# A nanobody against a putative Moraxella antidote protein

A helical tyrosine, surrounded by other aromatic residues and a string of acidic side chains, marked the site studied here on the putative addiction module antidote protein from Moraxella. A nanobody (VHH) directed at this site was varied stepwise, and each mutant was compared with the best design so far, termed the baseline. All structures and binding outcomes were computed predictions rather than measurements.

Target sequence: MKTPTEFNVFDYFDTDDEILDYLNDCYNDADERLFVSAIGHLMKKKGVAEVSRLTGLNRESLYKTINGTTSPSWDTMMRILKALDIGFTIKFNQHDACHAYNA

Starting nanobody: DVQLQASGGGSVQAGGSLRLSCVASQNIGDGDVYGWYRQVPGSQRERVALITLRSKYFAGSVEGRFTISRDNAKNSIYLQMNNLKPEDSAVYYCRAANSYEYWGQGTQVTVSS

Computed backbone of the complex, before any changes:
Amino acid sequence: MKTPTEFNVFDYFDTDDEILDYLNDCYNDADERLFVSAIGHLMKKKGVAEVSRLTGLNRESLYKTINGTTSPSWDTMMRILKALDIGFTIKFNQHDACHAYNA
Amino acid sequence: DVQLQASGGGSVQAGGSLRLSCVASQNIGDGDVYGWYRQVPGSQRERVALITLRSKYFAGSVEGRFTISRDNAKNSIYLQMNNLKPEDSAVYYCRAANSYEYWGQGTQVTVSS
Repeated sequence: MKTPTEFNVFDYFDTDDEILDYLNDCYNDADERLFVSAIGHLMKKKGVAEVSRLTGLNRESLYKTINGTTSPSWDTMMRILKALDIGFTIKFNQHDACHAYNA
Repeated sequence: DVQLQASGGGSVQAGGSLRLSCVASQNIGDGDVYGWYRQVPGSQRERVALITLRSKYFAGSVEGRFTISRDNAKNSIYLQMNNLKPEDSAVYYCRAANSYEYWGQGTQVTVSS
């Protein structure tokens, strides 16, 4: 079961900054499935067997995420992101001078 | 089956402009990546411009002179090439990717000094 010349969007980026920009665009899109799909493509590029080894998740579980048949649990997503060397920086989306928290 | 048809090449003098078009036979899908590449004989095909969901990228040698856009209603990708230089002479190829990789036929751009 191999589809020759399969698409992987990340083969078309030249730099890590381009990859990160694309991931952020997918993450911030109204369609939440775009981010999960982008992570799926990264897993395929790294190798699903290698991600399985790094995360401790079986290949069937990883393919469900890649195929978009289920929303991954937070634990599953965090394990995958860690295996892909991707992290989050938490910040407020506040642009108003009047803050929700007292100074 | 998706076909890409590239057009708009031709001959111009240095400083001139050309607009390349690439028409896809059907909608390629959300999240797809589109680009323009160029090749001179004996060299590798090099990326000139790339457009994604919200981002555009350009080779350093064309930055500020070329722009890329797409019109999803027409399944079309455009490369506007301004202030052309002789070193921009090449065969230009459009590319689209979704489940499979697609390339258009090349269109020749020739810039005379």

Numbering ran sequentially along each chain, without an antibody scheme. In the starting model the tyrosine, target Y12, was contacted by nanobody R95 and A97 from CDR3 and R47 from the framework. CDR2 covered target F13 and Y22 and extended across the acidic E18, D21, D25 and D29.

## 1. Y to S at position 100

Mutating Y to S at position 100, in CDR3, left predicted affinity about unchanged. The tyrosine had rested against target T5, whereas serine only grazed target F7, suggesting that the ring contributed little. The starting design remained the baseline.

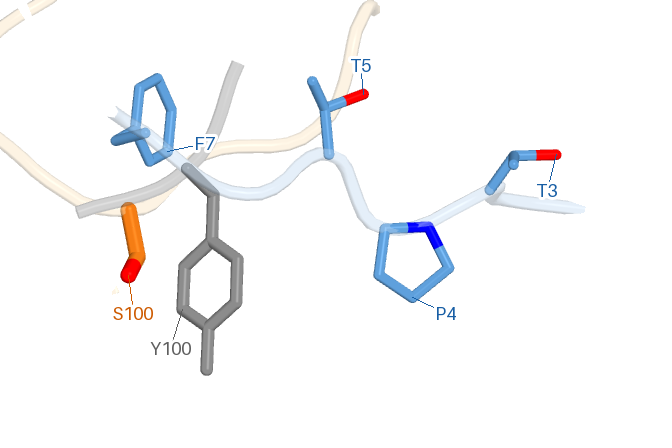
Y to S at position 100, with the old side chain gray, the new one orange, and target T3, P4, T5 and F7 blue. The close-ups each come from a single predicted structure, whose polar contacts are dashed; the description keeps to bonds found in a majority of the models.

## 2. L to R at position 50 and R to G at position 95

Combining L to R at position 50 with R to G at position 95 was predicted to destabilize the complex. L50 in CDR2 had lain against target F13, while R95 in CDR3 had both packed against and hydrogen-bonded to target Y12. The mutant could not be placed reliably and was dropped. A charge beside a nonpolar ring, the missing CDR3 side chain, or both could have been responsible.

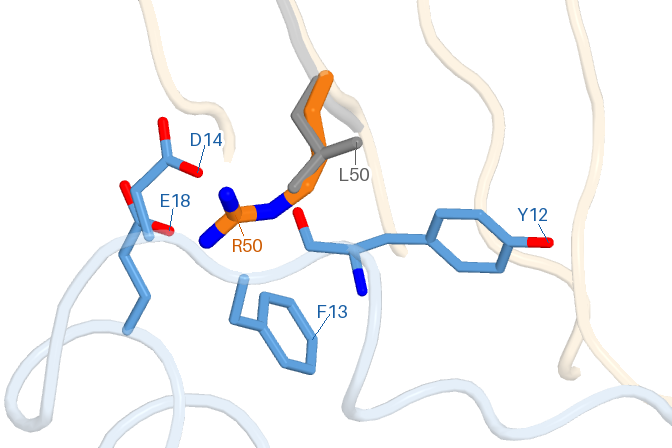
L to R at position 50, overlaid on the earlier pose, with target Y12, F13, D14 and E18.

## 3. S to R at position 55

With S to R at position 55, in CDR2, predicted affinity increased. Serine had hydrogen-bonded to target D25, whereas arginine lay along target D21 and formed salt bridges with both aspartates. These sat about one helical turn apart, a spacing that probably suited the broad, positively charged guanidinium group. This mutant became the baseline.

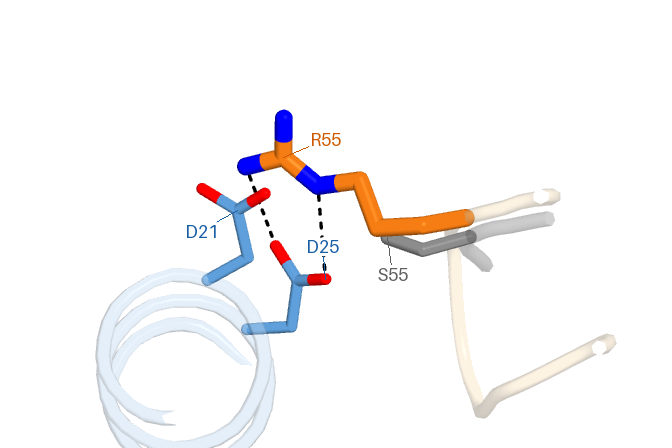
S to R at position 55, beside target D21 and D25.

## 4. R to Y at position 95

The mutation R to Y at position 95 sharply decreased predicted affinity and was not kept. Arginine had offered target Y12 both packing and a hydrogen bond, and no dependable arrangement emerged for its replacement. A rigid ring may have fitted poorly where a flexible chain had lain, although there were no new contacts to confirm this.

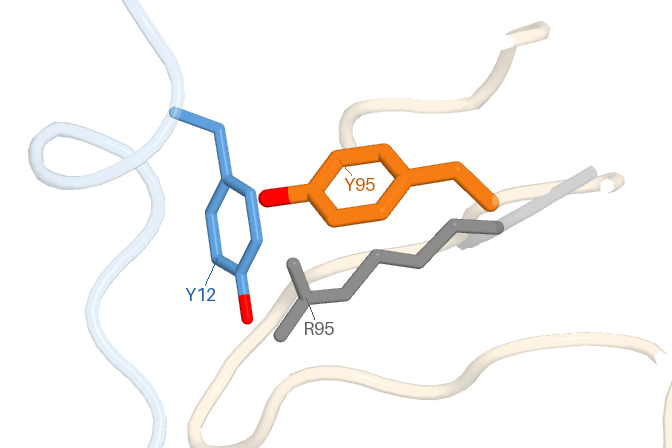
R to Y at position 95, superimposed on the earlier pose, with target Y12.

## 5. R to L at position 95

Changing R to L at position 95 was predicted to destabilize the complex. Leucine still packed against target Y12, but its side chain could not hydrogen-bond. Among other shifts, nanobody V33 reached target F7, while nanobody G31 lost its backbone hydrogen bond to target Y22. Nonpolar contact alone seemed an inadequate substitute for arginine, which was retained.

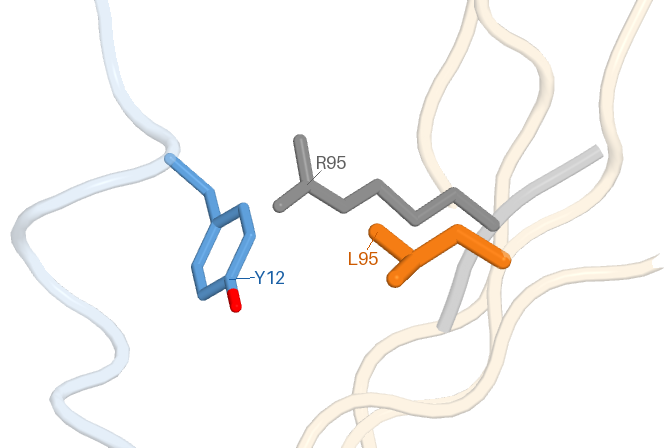
R to L at position 95, next to target Y12.

## 6. A to G at position 97

The CDR3 mutation A to G at position 97 was predicted to stabilize the complex. Alanine had pressed against target Y12, and glycine only brushed target F7 and Y12. However, nanobody V33 and L50 gained packing against target F7 and Y12, respectively, and nanobody S99 formed a backbone hydrogen bond with target F7, although the bond from nanobody G31 to target Y22 was lost. Removing the methyl group plausibly let the neighbouring residues settle closer. G97 joined R55 in the baseline.

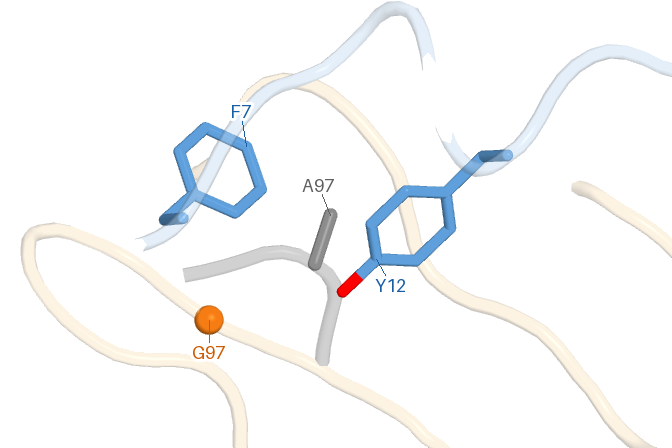
A to G at position 97, with the old nanobody laid onto the new pose near target F7 and Y12.

## 7. L to W at position 53 and R to G at position 55

When L to W at position 53 was paired with R to G at position 55, predicted affinity decreased greatly. In the baseline CDR2, L53 had touched target D25 and R55 had bridged target D21 and D25. The mutant had no trustworthy pose and was discarded. Glycine could not supply those salt bridges, and tryptophan may have been too bulky, but the two effects could not be separated.

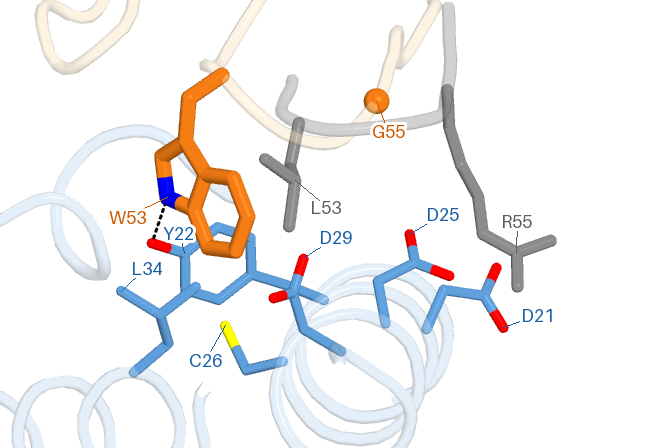
L to W at position 53 and R to G at position 55, with target D21, Y22, D25, C26, D29 and L34.

## 8. D to S at position 32

In CDR1, D to S at position 32 made no appreciable difference to predicted affinity. Aspartate had only skimmed target Y22, and serine made no persistent contact. Removing a negative charge might have been expected to help against an acidic surface, but this position was apparently too peripheral. The baseline kept D32.

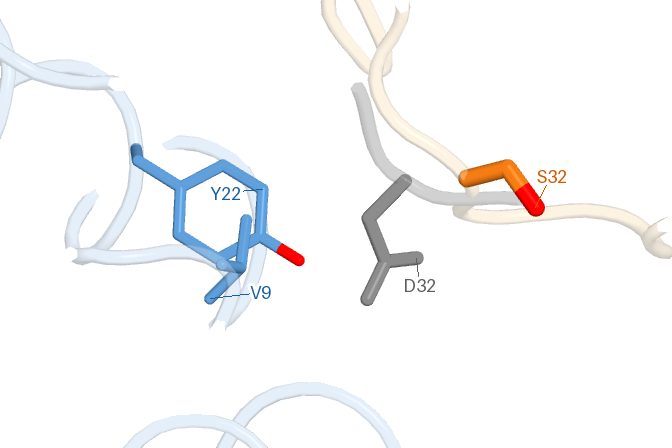
D to S at position 32, shown with target V9 and Y22.

## 9. R to N at position 95

For R to N at position 95, predicted affinity decreased. Arginine in the current baseline only packed against target Y12, whereas asparagine both packed and hydrogen-bonded there. Nanobody E101 also gained a hydrogen bond to that tyrosine and L53 reached target C26 and L34, while nanobody V33 lost target V9. These mostly added contacts did not explain the decrease, and R95 stayed.

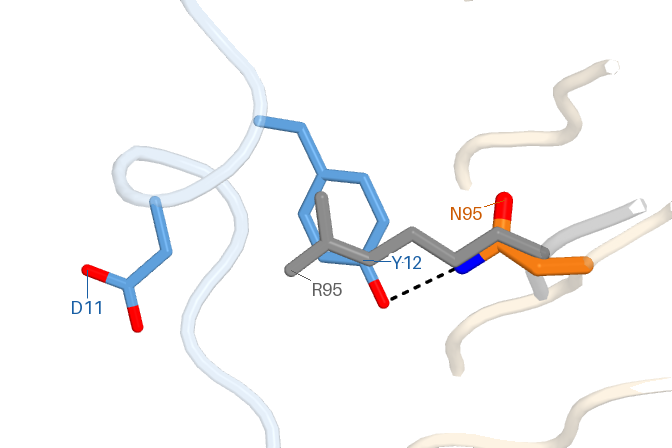
R to N at position 95, near target D11 and Y12.

## 10. R to N at position 55

The mutant carrying R to N at position 55 was predicted to form a less stable complex. Packing against target D21 and both salt bridges gave way to a hydrogen bond with target D25, much like that of the original serine. The short, neutral amide presumably lacked the reach and charge to engage both aspartates, and it was not adopted.

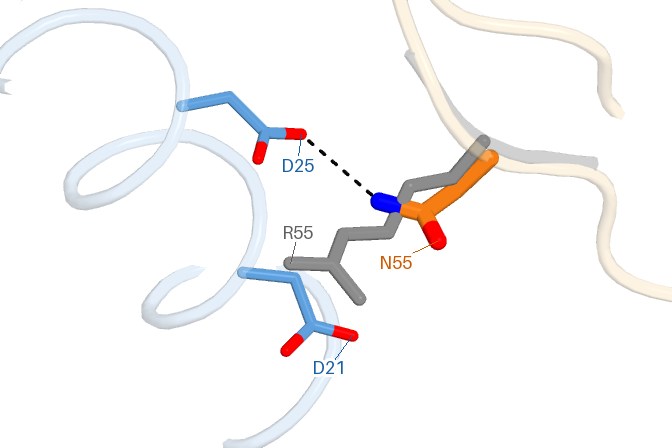
R to N at position 55, alongside target D21 and D25.

## 11. A to I at position 96

Mutating A to I at position 96, in CDR3, left the predicted stability of the complex essentially level. Both residues made only glancing contact with target Y12, so the added bulk apparently found little to cover. Nanobody E101 gained a hydrogen bond to target Y12 while nanobody S99 lost its bond to target F7, changes that may have offset each other. The baseline was unchanged.

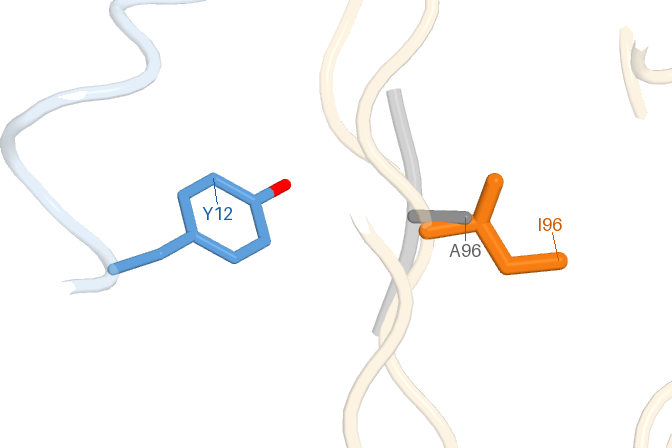
A to I at position 96, with target Y12.

## 12. T to V at position 52 and S to G at position 99

Together, T to V at position 52 and S to G at position 99 decreased predicted affinity. In CDR2, valine kept threonine's contact with target F13 and added target Y22; in CDR3, glycine preserved the backbone bond to target F7. Target D21, however, lost its salt bridge to nanobody R55 and its hydrogen bond to nanobody Y57. These polar losses may have outweighed the added packing, though neither mutation could be blamed individually. Neither was kept.

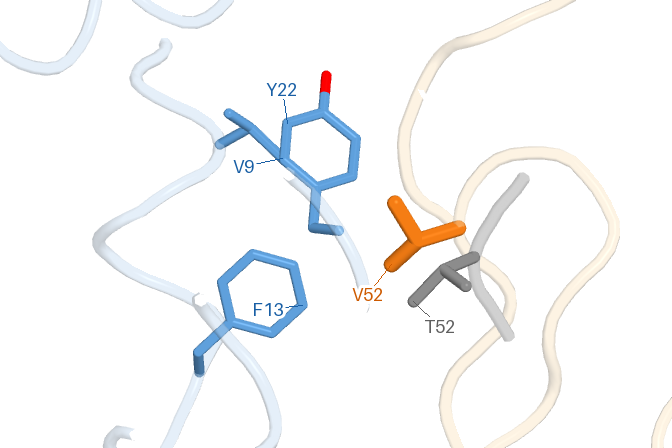
T to V at position 52, among target V9, F13 and Y22.

## 13. A to S at position 96 and G to A at position 97

The combination of A to S at position 96 and G to A at position 97 was predicted to destabilize the complex. Previously light contacts became closer: S96 hydrogen-bonded through its backbone to target Y12, and A97 packed against target F7, V9 and Y12. Yet nanobody V33 lost target F7 and Y12, and nanobody S99 lost its backbone bond to target F7. This partly reversed the changes in mutant 6, consistent with an obstructive methyl group at position 97, although S96 may also have contributed. The baseline stood.

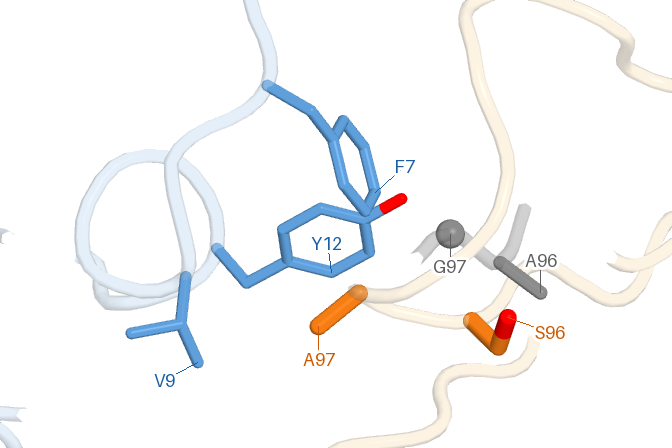
A to S at position 96 and G to A at position 97, with target F7, V9 and Y12.

## 14. R to S at position 95

After mutation of R to S at position 95, predicted affinity decreased. Serine hydrogen-bonded to target Y12 but gave up arginine's packing, and a regained bond between nanobody G31 and target Y22 did not compensate. Alongside the other replacements, this suggested that arginine's combination of length, flexibility and positive charge mattered more than any single contact. R95 was again retained.

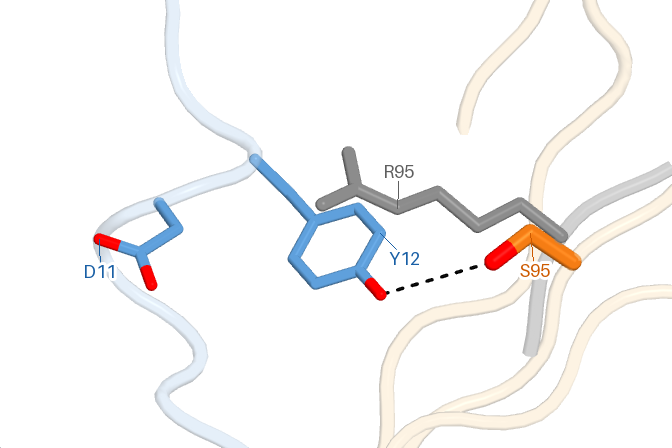
R to S at position 95, beside target D11 and Y12.

## 15. R to K at position 55

Changing R to K at position 55 decreased predicted affinity. Lysine preserved the packing against target D21 and the salt bridge to target D25, but not the bridge to D21. Positive charge alone therefore seemed insufficient, probably because a compact ammonium group spans two carboxylates less readily than guanidinium. The baseline kept arginine.

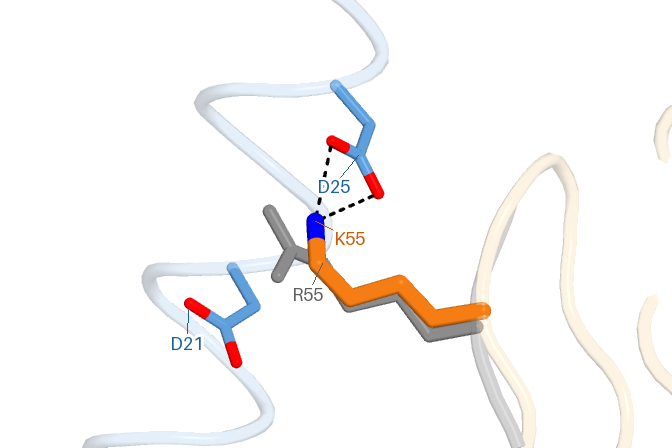
R to K at position 55, with target D21 and D25.

## 16. Y to S at position 34 and S to K at position 99

Introducing Y to S at position 34 with S to K at position 99 increased predicted affinity. In CDR1, tyrosine had made no lasting target contact, and serine only grazed target Y12. In CDR3, lysine kept the same backbone bond to target F7. The contacts thus offered little explanation. Reduced crowding or added positive charge near an acidic target might have helped, but neither mutation was tested alone. Both entered the baseline.

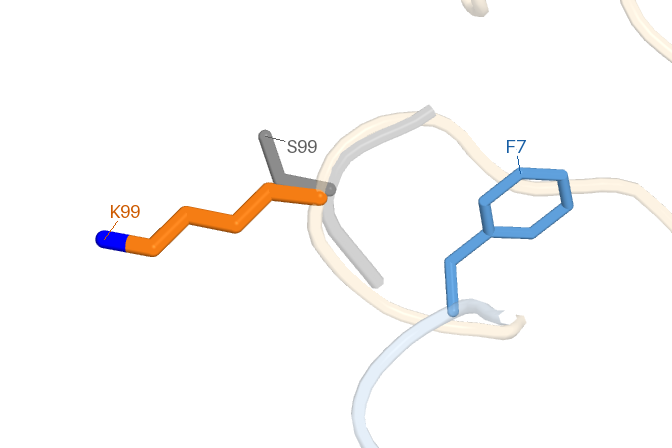
S to K at position 99, next to target F7.

## 17. T to R at position 52

The mutation T to R at position 52 was predicted to destabilize the complex severely. Arginine kept threonine's packing against target F13 and added contact with target Y22 and a salt bridge to target D25, gains that did not account for the outcome. It may have crowded the aromatic patch or competed with nanobody R55 for the aspartate. T52 was retained.

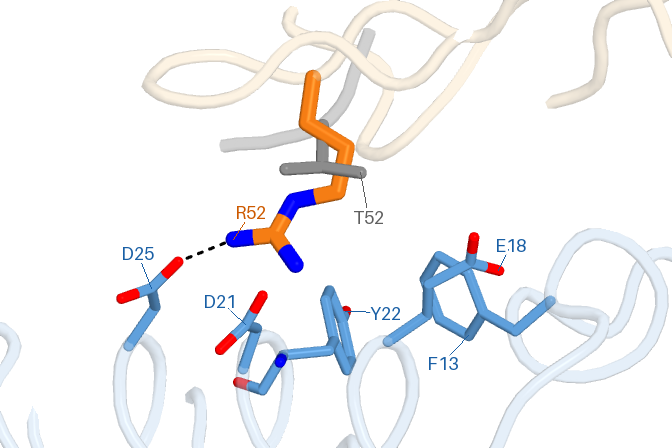
T to R at position 52, with target F13, E18, D21, Y22 and D25.

## The resulting design and the target's preferences

The best design was mutant 16, whose predicted affinity far exceeded that of the start. It carried Y to S at position 34, S to R at position 55, A to G at position 97 and S to K at position 99, and its interface was modelled with confidence.

Final nanobody: DVQLQASGGGSVQAGGSLRLSCVASQNIGDGDVSGWYRQVPGSQRERVALITLRRKYFAGSVEGRFTISRDNAKNSIYLQMNNLKPEDSAVYYCRAGNKYEYWGQGTQVTVSS

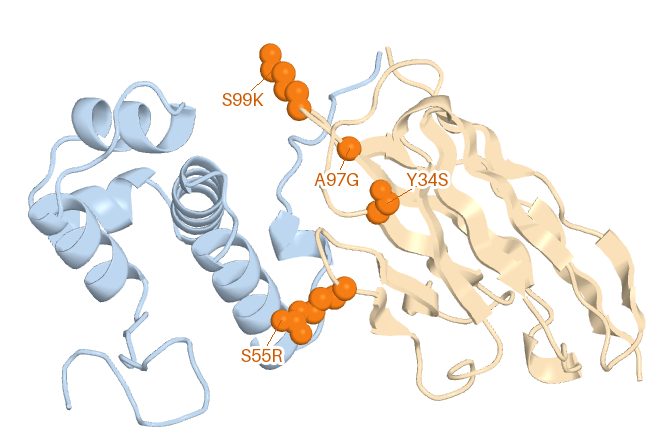
The final complex, with the target pale blue, the nanobody pale orange, and side chains differing from the start as orange spheres.

The predictions favored a binder that met the target's acids with arginines and covered its aromatic residues with modestly sized side chains. Nanobody R47 paired with target D14 and E18, R54 with target D29, and R55 with target D21 and D25, supported by a hydrogen bond from nanobody Y57 to target D21. Nanobody R95 lay against target Y12 and bonded to the backbone of target D11. Nanobody V33, L50 and T52 together covered target F7, V9, Y12 and F13, while nanobody L53 met target C26 and L34.

In CDR3, the models favored glycine over alanine at position 97, with backbone hydrogen bonds from positions 99 and 101 to target F7 and T5. Nanobody S34 and K99 were supported only as a pair, and positions 32, 96 and 100 each tolerated the one mutation tested alone there. The predictions argued against replacing R55, even with lysine, replacing R95, or placing arginine at position 52, where an extra salt bridge accompanied a large loss in predicted affinity.